# Redesigning a minibinder for a mycobacterial mammalian cell entry protein

The target was the mammalian cell entry protein of the Mycobacterium simiae complex.

Target sequence: MVASASLGASGYMVWQHHTAVHNRQLAAEFTAAARQAVSALMSIDPDHAKESVQRMIDTSTGDQKNQLSVLSLLIVKKAEESKVGSNVTVEAVAVESLSENSGVVLVAVKTAPFGPDNAKPPPALFRLNVNMDREGGQLKMSKVDFLS

Starting binder: DLLEEFRESLKNGDVDAAQEVVAPILEDADDGDDEDDDVKEIIEIVAEYYPNGSVTRYHFNLFL

Structure prediction before any mutation:
Amino acid sequence: MVASASLGASGYMVWQHHTAVHNRQLAAEFTAAARQAVSALMSIDPDHAKESVQRMIDTSTGDQKNQLSVLSLLIVKKAEESKVGSNVTVEAVAVESLSENSGVVLVAVKTAPFGPDNAKPPPALFRLNVNMDREGGQLKMSKVDFLS
Amino acid sequence: DLLEEFRESLKNGDVDAAQEVVAPILEDADDGDDEDDDVKEIIEIVAEYYPNGSVTRYHFNLFL
């Protein structure tokens, strides 16, 4: 009786450790993907606007990708004509929920717009709720919800 | 009717067709002039079919 209970407890502890390691690895994967996707999405170089928008599309899927794809030429045109761009710094990332193939991630990101002073907006801090979905083995951003 | 064709392409999930239909209008849009009725309607249609995207909340505001 004691030996059987000890074997059951040991099996449960090994299973729990394996699950915890997998969940930590999964959370790290979503964190890194969200940081990369938000950085690509919100950064633009007006001298390389087509490349900037392509990176936005390449890190997106679903509604986010479709909206970017349809409106990409307008984004490129406005960036090239205004000479306004932005760099970003991701300040914080927190996974709100996750599964093997999807998750919701909170991202705090600060923008640093550059360009002609009369055309560029001021720096801003954004808090985003983003959906990350696995597409062909890669995590991509399918939805962006602006909390602030 | 270009806008009807655009809307039908989005309804069918054919993003490539939708992009091809409106690309000439979007390429000819005047810089900083969002008063073009066709461009405004295209933006509204896109927001209807893809409401969870970032473009109307961030990308256009960056340049306006």
């Amino acid at each position: 009786m004691v030996a059987s209970a000890s074997l059951g407890a040991s099996g449960y502890m090994v299973w729990q450790h394996h699950t915890a390691v997998h969940n930590r690895q999964l959370a790290a994967e979503f964190t890194a993907a969200a940081r990369q996707a938000v950085s690509a999405l919100m950064s633009i170089d007006p001298d390389h606007a087509k490349e900037s928008v392509q990176r936005m599309i390449d890190t997106s899927t679903g509604d986010q990708k479709n909206q970017l794809s349809v409106l990409s030429l307008l984004i490129v045109k406005k960036a090239e004509e205004s000479k306004v761009g932005s760099n970003v710094t991701v300040e914080a990332v927190a996974v709100e929920s996750l599964s093997e193939n999807s998750g919701v991630v909170l991202v705090a990101v600060k923008t640093a717009p550059f360009g002609p002073d009369n055309a560029k907006p001021p720096p801003a801090l954004f808090r985003l709720n983003v959906n990350m979905d696995r597409e062909g083995g890669q995590l991509k951003m399918s939805k962006v919800d602006f909390l602030s | 009717d270009l806008l009807e064709e655009f809307r039908e392409s989005l309804k069918n999930g054919d993003v490539d067709a939708a992009q091809e239909v409106v690309a000439p209008i979007l390429e000819d849009a005047d810089d900083g002039d969002d008063e073009d009725d066709d461009v405004k309607e295209i933006i509204e249609i896109v927001a209807e079919y893809y409401p969870n995207g970032s473009v109307t909340r961030y990308h256009f505001n960056l340049f306006l």

All structures and binding outcomes here came from scored predictions, not from measurements.

## D to T at position 34, S to G at 54

Binder D34 had no stable target contact, while S54 hydrogen-bonded to target Q64 and Q67 and lay against V144 and F146. The swaps were predicted to be harmless, and the starting design remained the parent. Neither new residue held the target, so the serine's bonds were apparently dispensable.

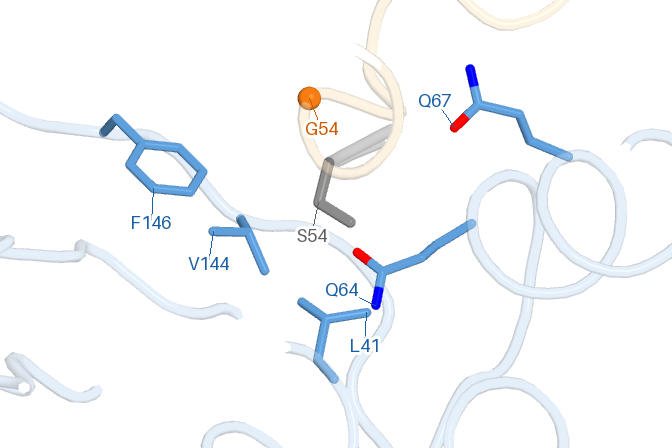
S to G at position 54 near target Q64, Q67, V144 and F146, with old side chains gray, new ones orange and target residues blue. Only one of the repeated predictions is pictured each time, with dashes for its possible hydrogen bonds; the text counts only contacts that most of the models share.

## L to K at position 10, Y to H at 49, S to G at 54, F to Y at 63

Binder L10 and Y49 grazed target V70 and D63, S54 bonded to the glutamines, and F63 nestled among target I44, K78, A79 and V84. This mutant was predicted to destabilize the complex severely. Y63 kept the ring's contacts and added a backbone bond to target V84, while K10 and H49 lost touch. G54 had been tolerated before, casting suspicion on the other swaps.

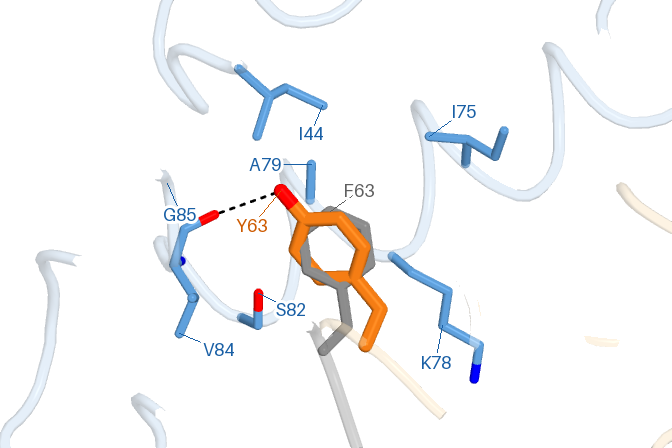
F to Y at position 63, among target I44, K78, A79 and V84.

## V to A at position 15, F to M at 63

Binder V15 rested on target N66, and F63 reached target V84. The mutant was inferior by the score. A15 still met N66, but M63 lost V84, perhaps filling the site less well than a ring.

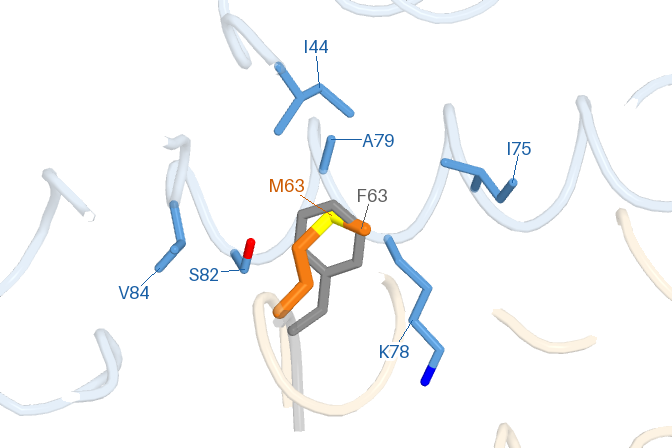
F to M at position 63, beside target I44, K78 and V84.

## P to I at position 51, L to V at 62

Binder P51 brushed target D63, and L62 lay against V84, S86, P113 and P121. Predicted binding diminished sharply. Binder I51 made no lasting contact and V62 only skimmed target P121. Valine was probably too short, though losing proline may also have loosened the loop.

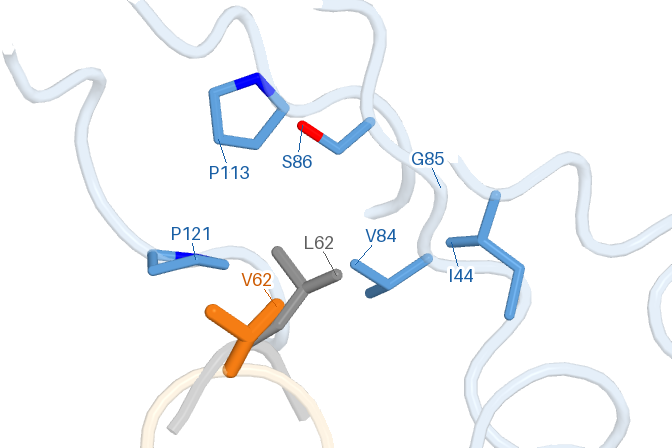
L to V at position 62, near target V84, S86, P113 and P121.

## D to Y at position 33, R to I at 57, H to M at 59, F to W at 63

Binder D33 was free, R57 touched target F146, H59 bonded to L41's backbone beside M56 and I75, and F63 occupied its hydrophobic site. The score hardly moved, and the parent stayed. Binder I57 lost contact, M59 kept only target I75, and W63 only I44. The contacts did not explain this tolerance.

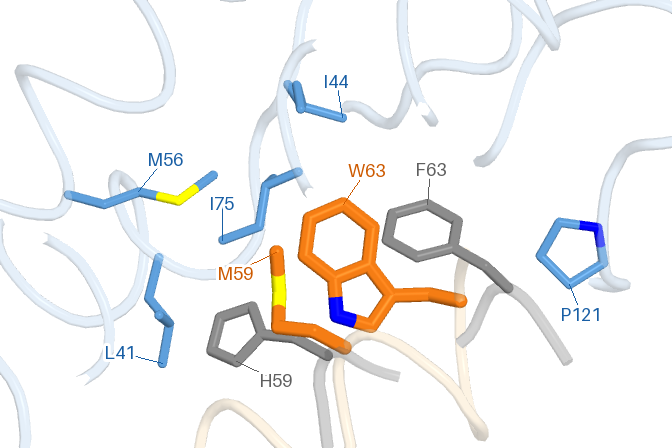
H to M at position 59 and F to W at 63 near target I44 and I75, with the old binder overlaid on the new pose.

## N to F at position 52, Y to L at 58

Binder N52 paired its backbone with target V144, while Y58 bonded to M42's backbone and touched T111, F126 and F146. The swaps were predicted to be very harmful. Binder L58 retained only the phenylalanines, and the neighboring loop lost bonds to target V144 and Q67. Either swap could have unsettled this region.

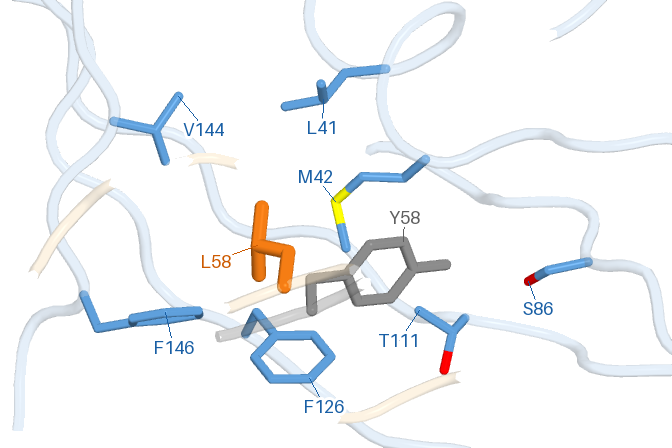
Y to L at position 58, among target M42, T111, F126 and F146.

## P to Q at position 51, L to Q at 64

Binder P51 and L64 only grazed target D63 and K78. Predicted binding was essentially unchanged, so neither swap was kept. Both glutamines remained peripheral. Proline thus seemed dispensable, making V62 the likelier cause of the earlier loss.

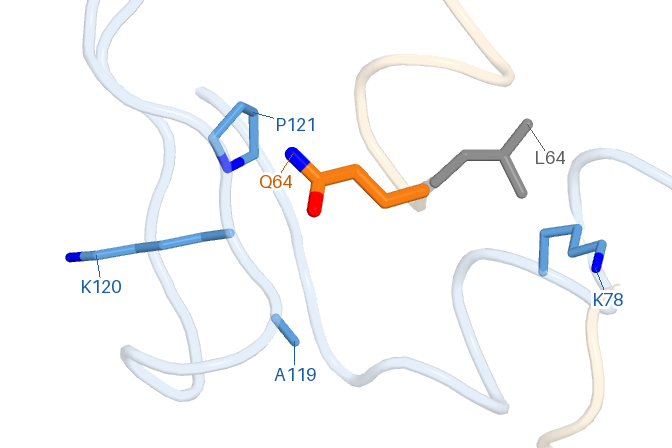
L to Q at position 64, near target K78, A119 and P121.

## Q to H at position 19, V to A at 39, S to D at 54, H to F at 59

Binder Q19 bonded to target S69's backbone, V39 skimmed L74, S54 engaged Q64 and Q67, and H59 sat against L41, M56 and I75. Together the swaps were predicted to boost binding, and this mutant became the parent.

Binder D54 bonded to the backbone of target V144 and F146, despite the like charge of D145 nearby. Binder F59 added target L68 to a hydrophobic pocket that plausibly suited phenylalanine better than polar histidine. A39 settled against target L74, while H19 made only light contact. No swap could be credited alone.

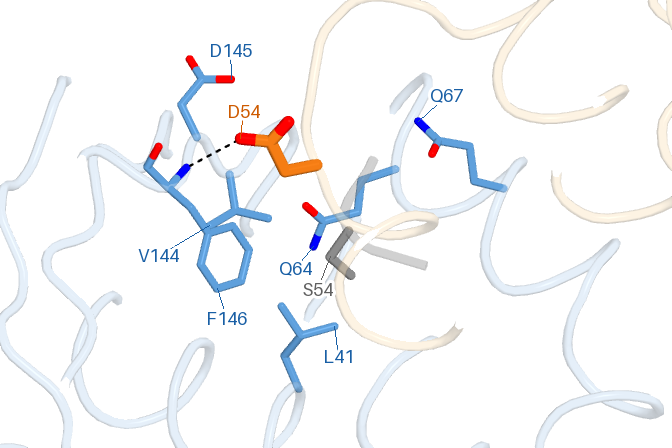
S to D at position 54, beside target V144, D145 and F146.

## A to H at position 39, N to Y at 52, V to N at 55, Y to F at 58

Binder A39 touched target L74, N52 brushed Q67 and K143, V55 lay against L41, Q64 and L68, and Y58 bonded to M42. The changes were predicted to destabilize the complex. Binder H39 and Y52 gained lysine contacts, but F58 lacked the bonding hydroxyl, and N55 kept only a bond to target Q64. Losing valine's contact with two leucines was a plausible cost.

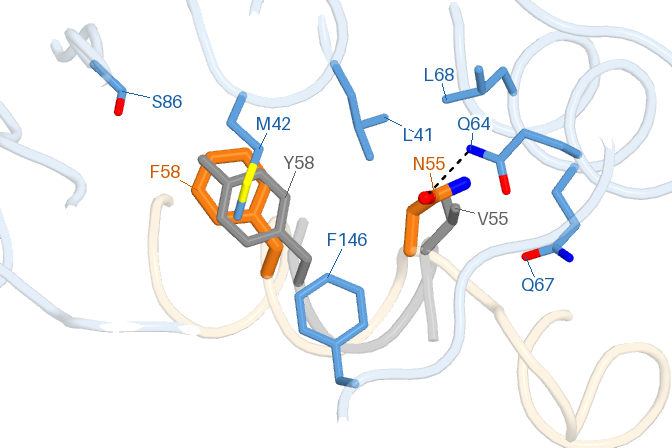
V to N at position 55 and Y to F at 58, near target L41, M42, Q64 and L68.

## A to F at position 18, E to Y at 27, E to V at 35, N to Q at 52

Binder A18 touched target V70, E27 was free, E35 formed a salt bridge with K77, and N52 grazed Q67 and K143. This mutant was far inferior by the score. Binder Y27 reached target K77 and Q52 changed little, but the bridge vanished. Bulky F18 may have pushed its neighbors away, since binder F6 and V15 lost target V70 and N66.

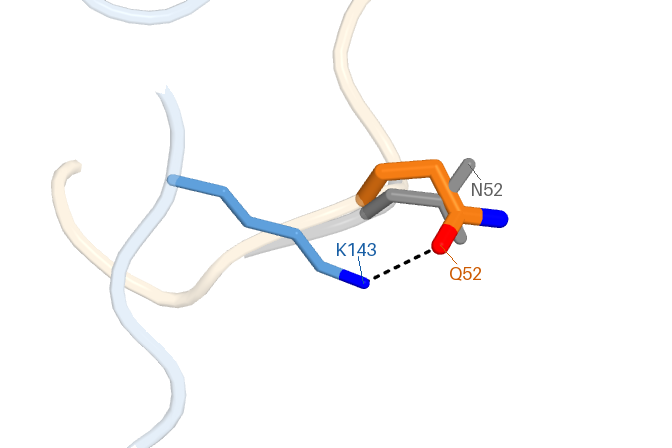
N to Q at position 52, beside target K143.

## I to F at position 43, Y to G at 50

Binder I43 touched target L74, and Y50 covered D63, N66 and Q67. The pair was predicted to be harmful. Binder F43 added target L71, but G50 contacted nothing, and binder V55 and F59 lost target L68. Removing the tyrosine probably deprived the loop of support.

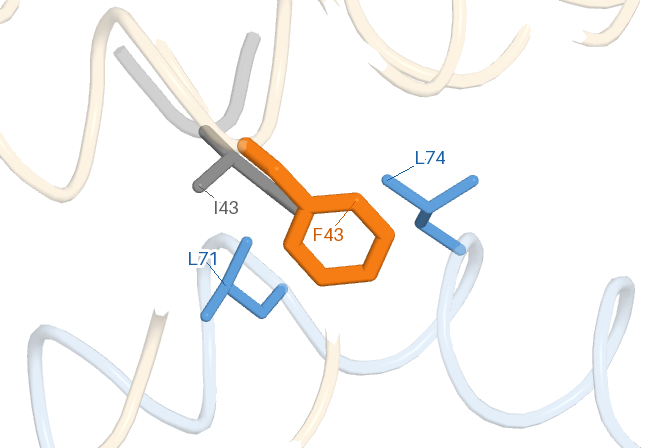
I to F at position 43, against target L71 and L74.

## P to D at position 24, I to F at 43

Binder P24 had no persistent contact, and I43 touched target L74. These swaps were predicted to be helpful, and both entered the new parent. Binder F43 again spanned target L71 and L74, likely covering more hydrophobic surface and implicating G50 in the preceding loss. D24 stayed off the interface but might have helped indirectly, and binder D30 gained a salt bridge to target K77.

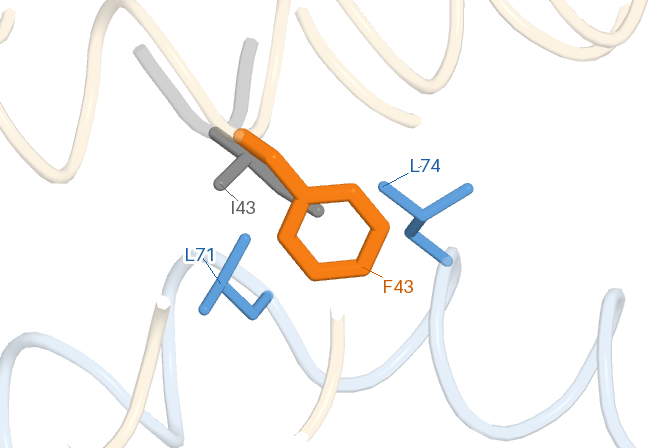
I to F at position 43, beside target L71 and L74.

## F to L at position 6, L to I at 26

Binder F6 touched target V70, and L26 lay along L73, L74 and K77. The mutant scored about level with the parent, which was retained. Binder I26, similarly sized and hydrophobic, preserved those contacts, while L6 let go of target V70 at no evident cost.

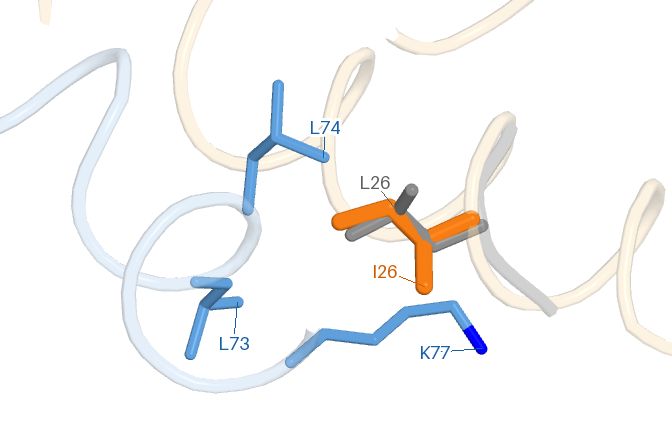
L to I at position 26, along target L73, L74 and K77.

## L to I at position 10, F to N at 43, F to M at 63, L to I at 64

Binder L10 met target V70, F43 covered L71 and L74, F63 touched I75, K78, A79 and V84, and L64 skimmed K78. The swaps were predicted to diminish binding. Binder I10 held its contact and I64 had none. Polar N43 scarcely reached the leucines, and M63 lost target A79 and V84, so two weakened hydrophobic contacts were the likely cause.

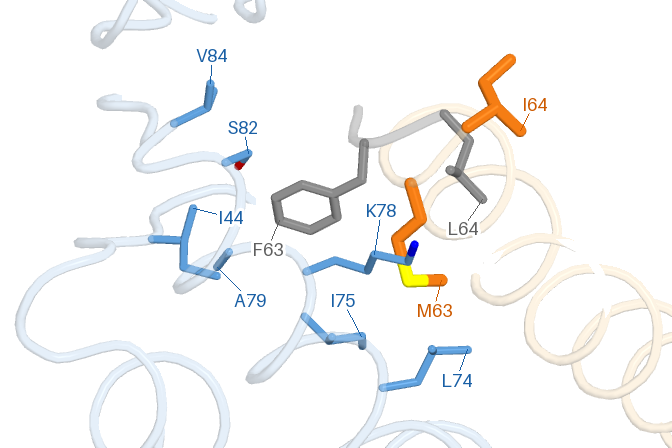
F to M at position 63 and L to I at 64, near target K78, A79 and V84.

## L to R at position 10, V to H at 46, Y to R at 50, Y to R at 58

Binder L10 and V46 touched target V70 and L71, Y50 covered D63, N66 and Q67, and Y58 met M42, F126 and F146. The predicted harm was large. The binder shifted, and although R50 formed a salt bridge with target D63 and H46 broadened its contacts, R58 kept only F146. Charged side chains probably suited the nonpolar surfaces poorly.

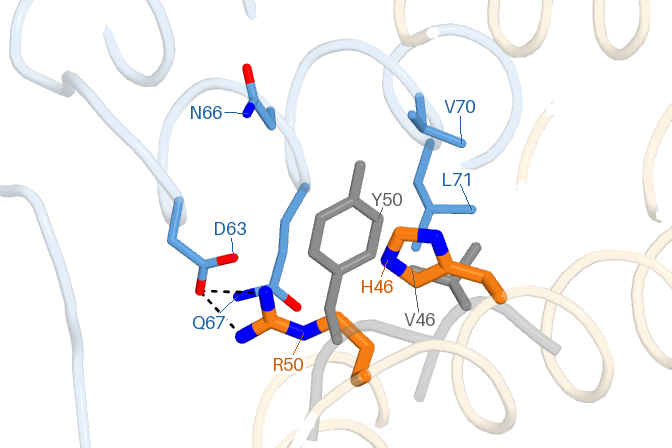
V to H at position 46 and Y to R at 50, near target D63, Q67 and L71.

## F to L at position 6, T to A at 56

Binder F6 met target V70, while T56 bonded to Q67 and touched L71. Both swaps together were predicted to be harmless, and the parent stood. Binder A56 bonded to target Q67 through its backbone, perhaps making threonine unnecessary, and L6 just grazed V70.

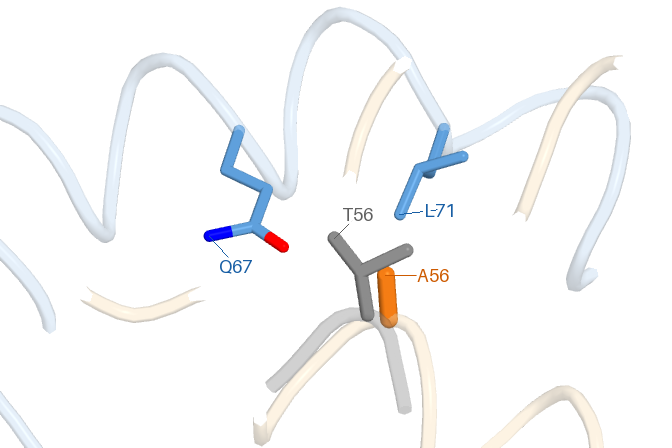
T to A at position 56, beside target Q67 and L71.

## E to Q at position 35, I to V at 42

Binder E35 bridged to target K77 near the like-charged E81, and I42 touched L74. Predicted stability held steady, leaving the parent in place. Binder V42 still reached target L74. Q35 lost the bridge but also the repulsion, which may have balanced out.

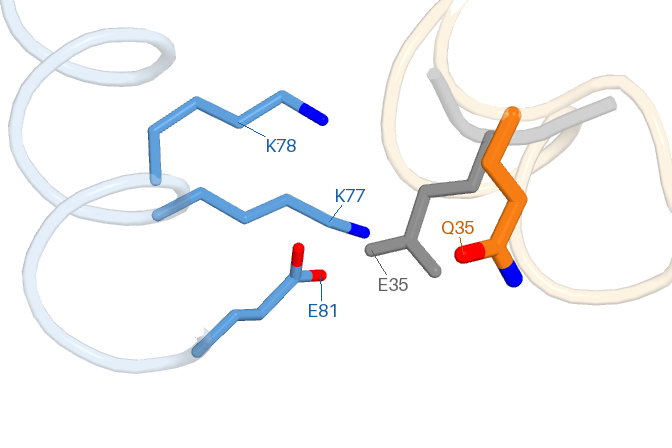
E to Q at position 35, near target K77 and E81.

## L to H at position 26, A to E at 39, I to N at 42, F to Y at 43

All four original binder residues touched target L74. The mutant was predicted to destabilize the complex drastically. Its placement was too uncertain to assign contacts, but surrounding a leucine with polar groups probably spoiled the hydrophobic patch.

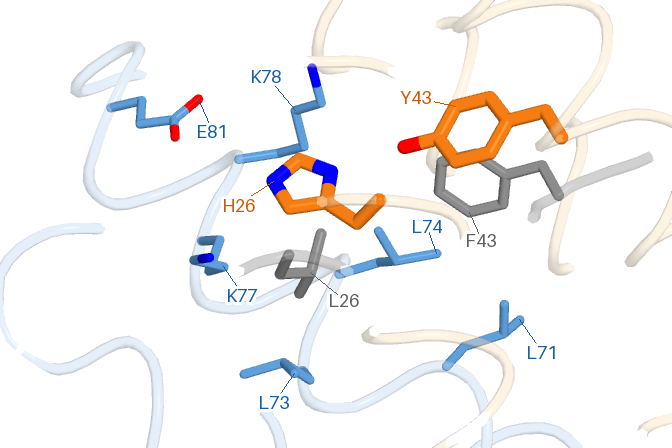
L to H at position 26 and F to Y at 43, near target L71, L73 and L74.

## L to A at position 26, F to L at 43

Binder L26 lay along target L73, L74 and K77, and F43 covered L71 and L74. The result was inferior by the score. Binder L43 reached both leucines, but A26 kept only a backbone bond to target K77. The smaller side chains likely buried less surface.

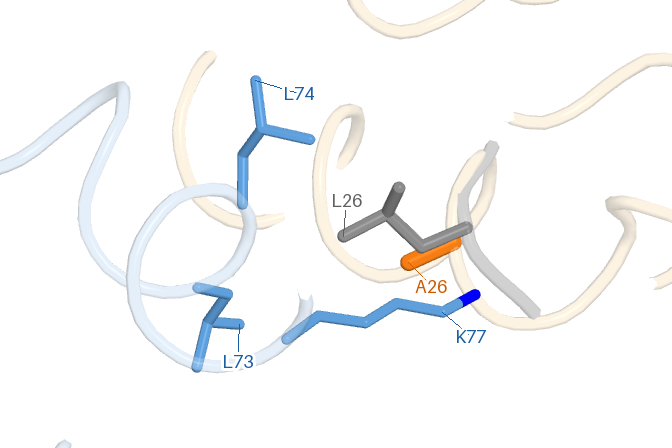
L to A at position 26, near target L73, L74 and K77.

## What the predictions favored

The best design, far superior to the start by the score and confidently modelled, carried H19, D24, A39, F43, D54 and F59.

Final binder: DLLEEFRESLKNGDVDAAHEVVADILEDADDGDDEDDDAKEIFEIVAEYYPNGDVTRYFFNLFL

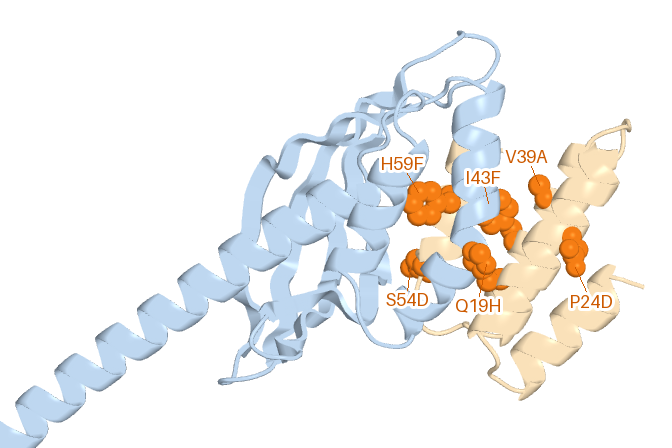
The final complex, with the target pale blue, the binder pale orange and changed side chains as orange spheres.

The predictions favored hydrophobic cover for target L71, L73 and L74, from leucine or isoleucine at binder position 26, phenylalanine at 43 and nonpolar residues at 39, 42 and 46. They also favored binder V55 and F59 near target L41, tyrosines at 50 and 58, leucine at 62 and a ring at 63, although Y63 appeared only in a much weaker-scoring mutant. Binder D54 held the target backbone at V144 and F146, while positions 6, 35, 51, 56 and 64 seemed forgiving.

Since every mutant combined swaps, these preferences remained inferences. The predictions argued against shrinking binder residues 26, 50 or 62, crowding position 18, and trading hydrophobic contacts for polar ones, even when a new hydrogen bond or salt bridge formed.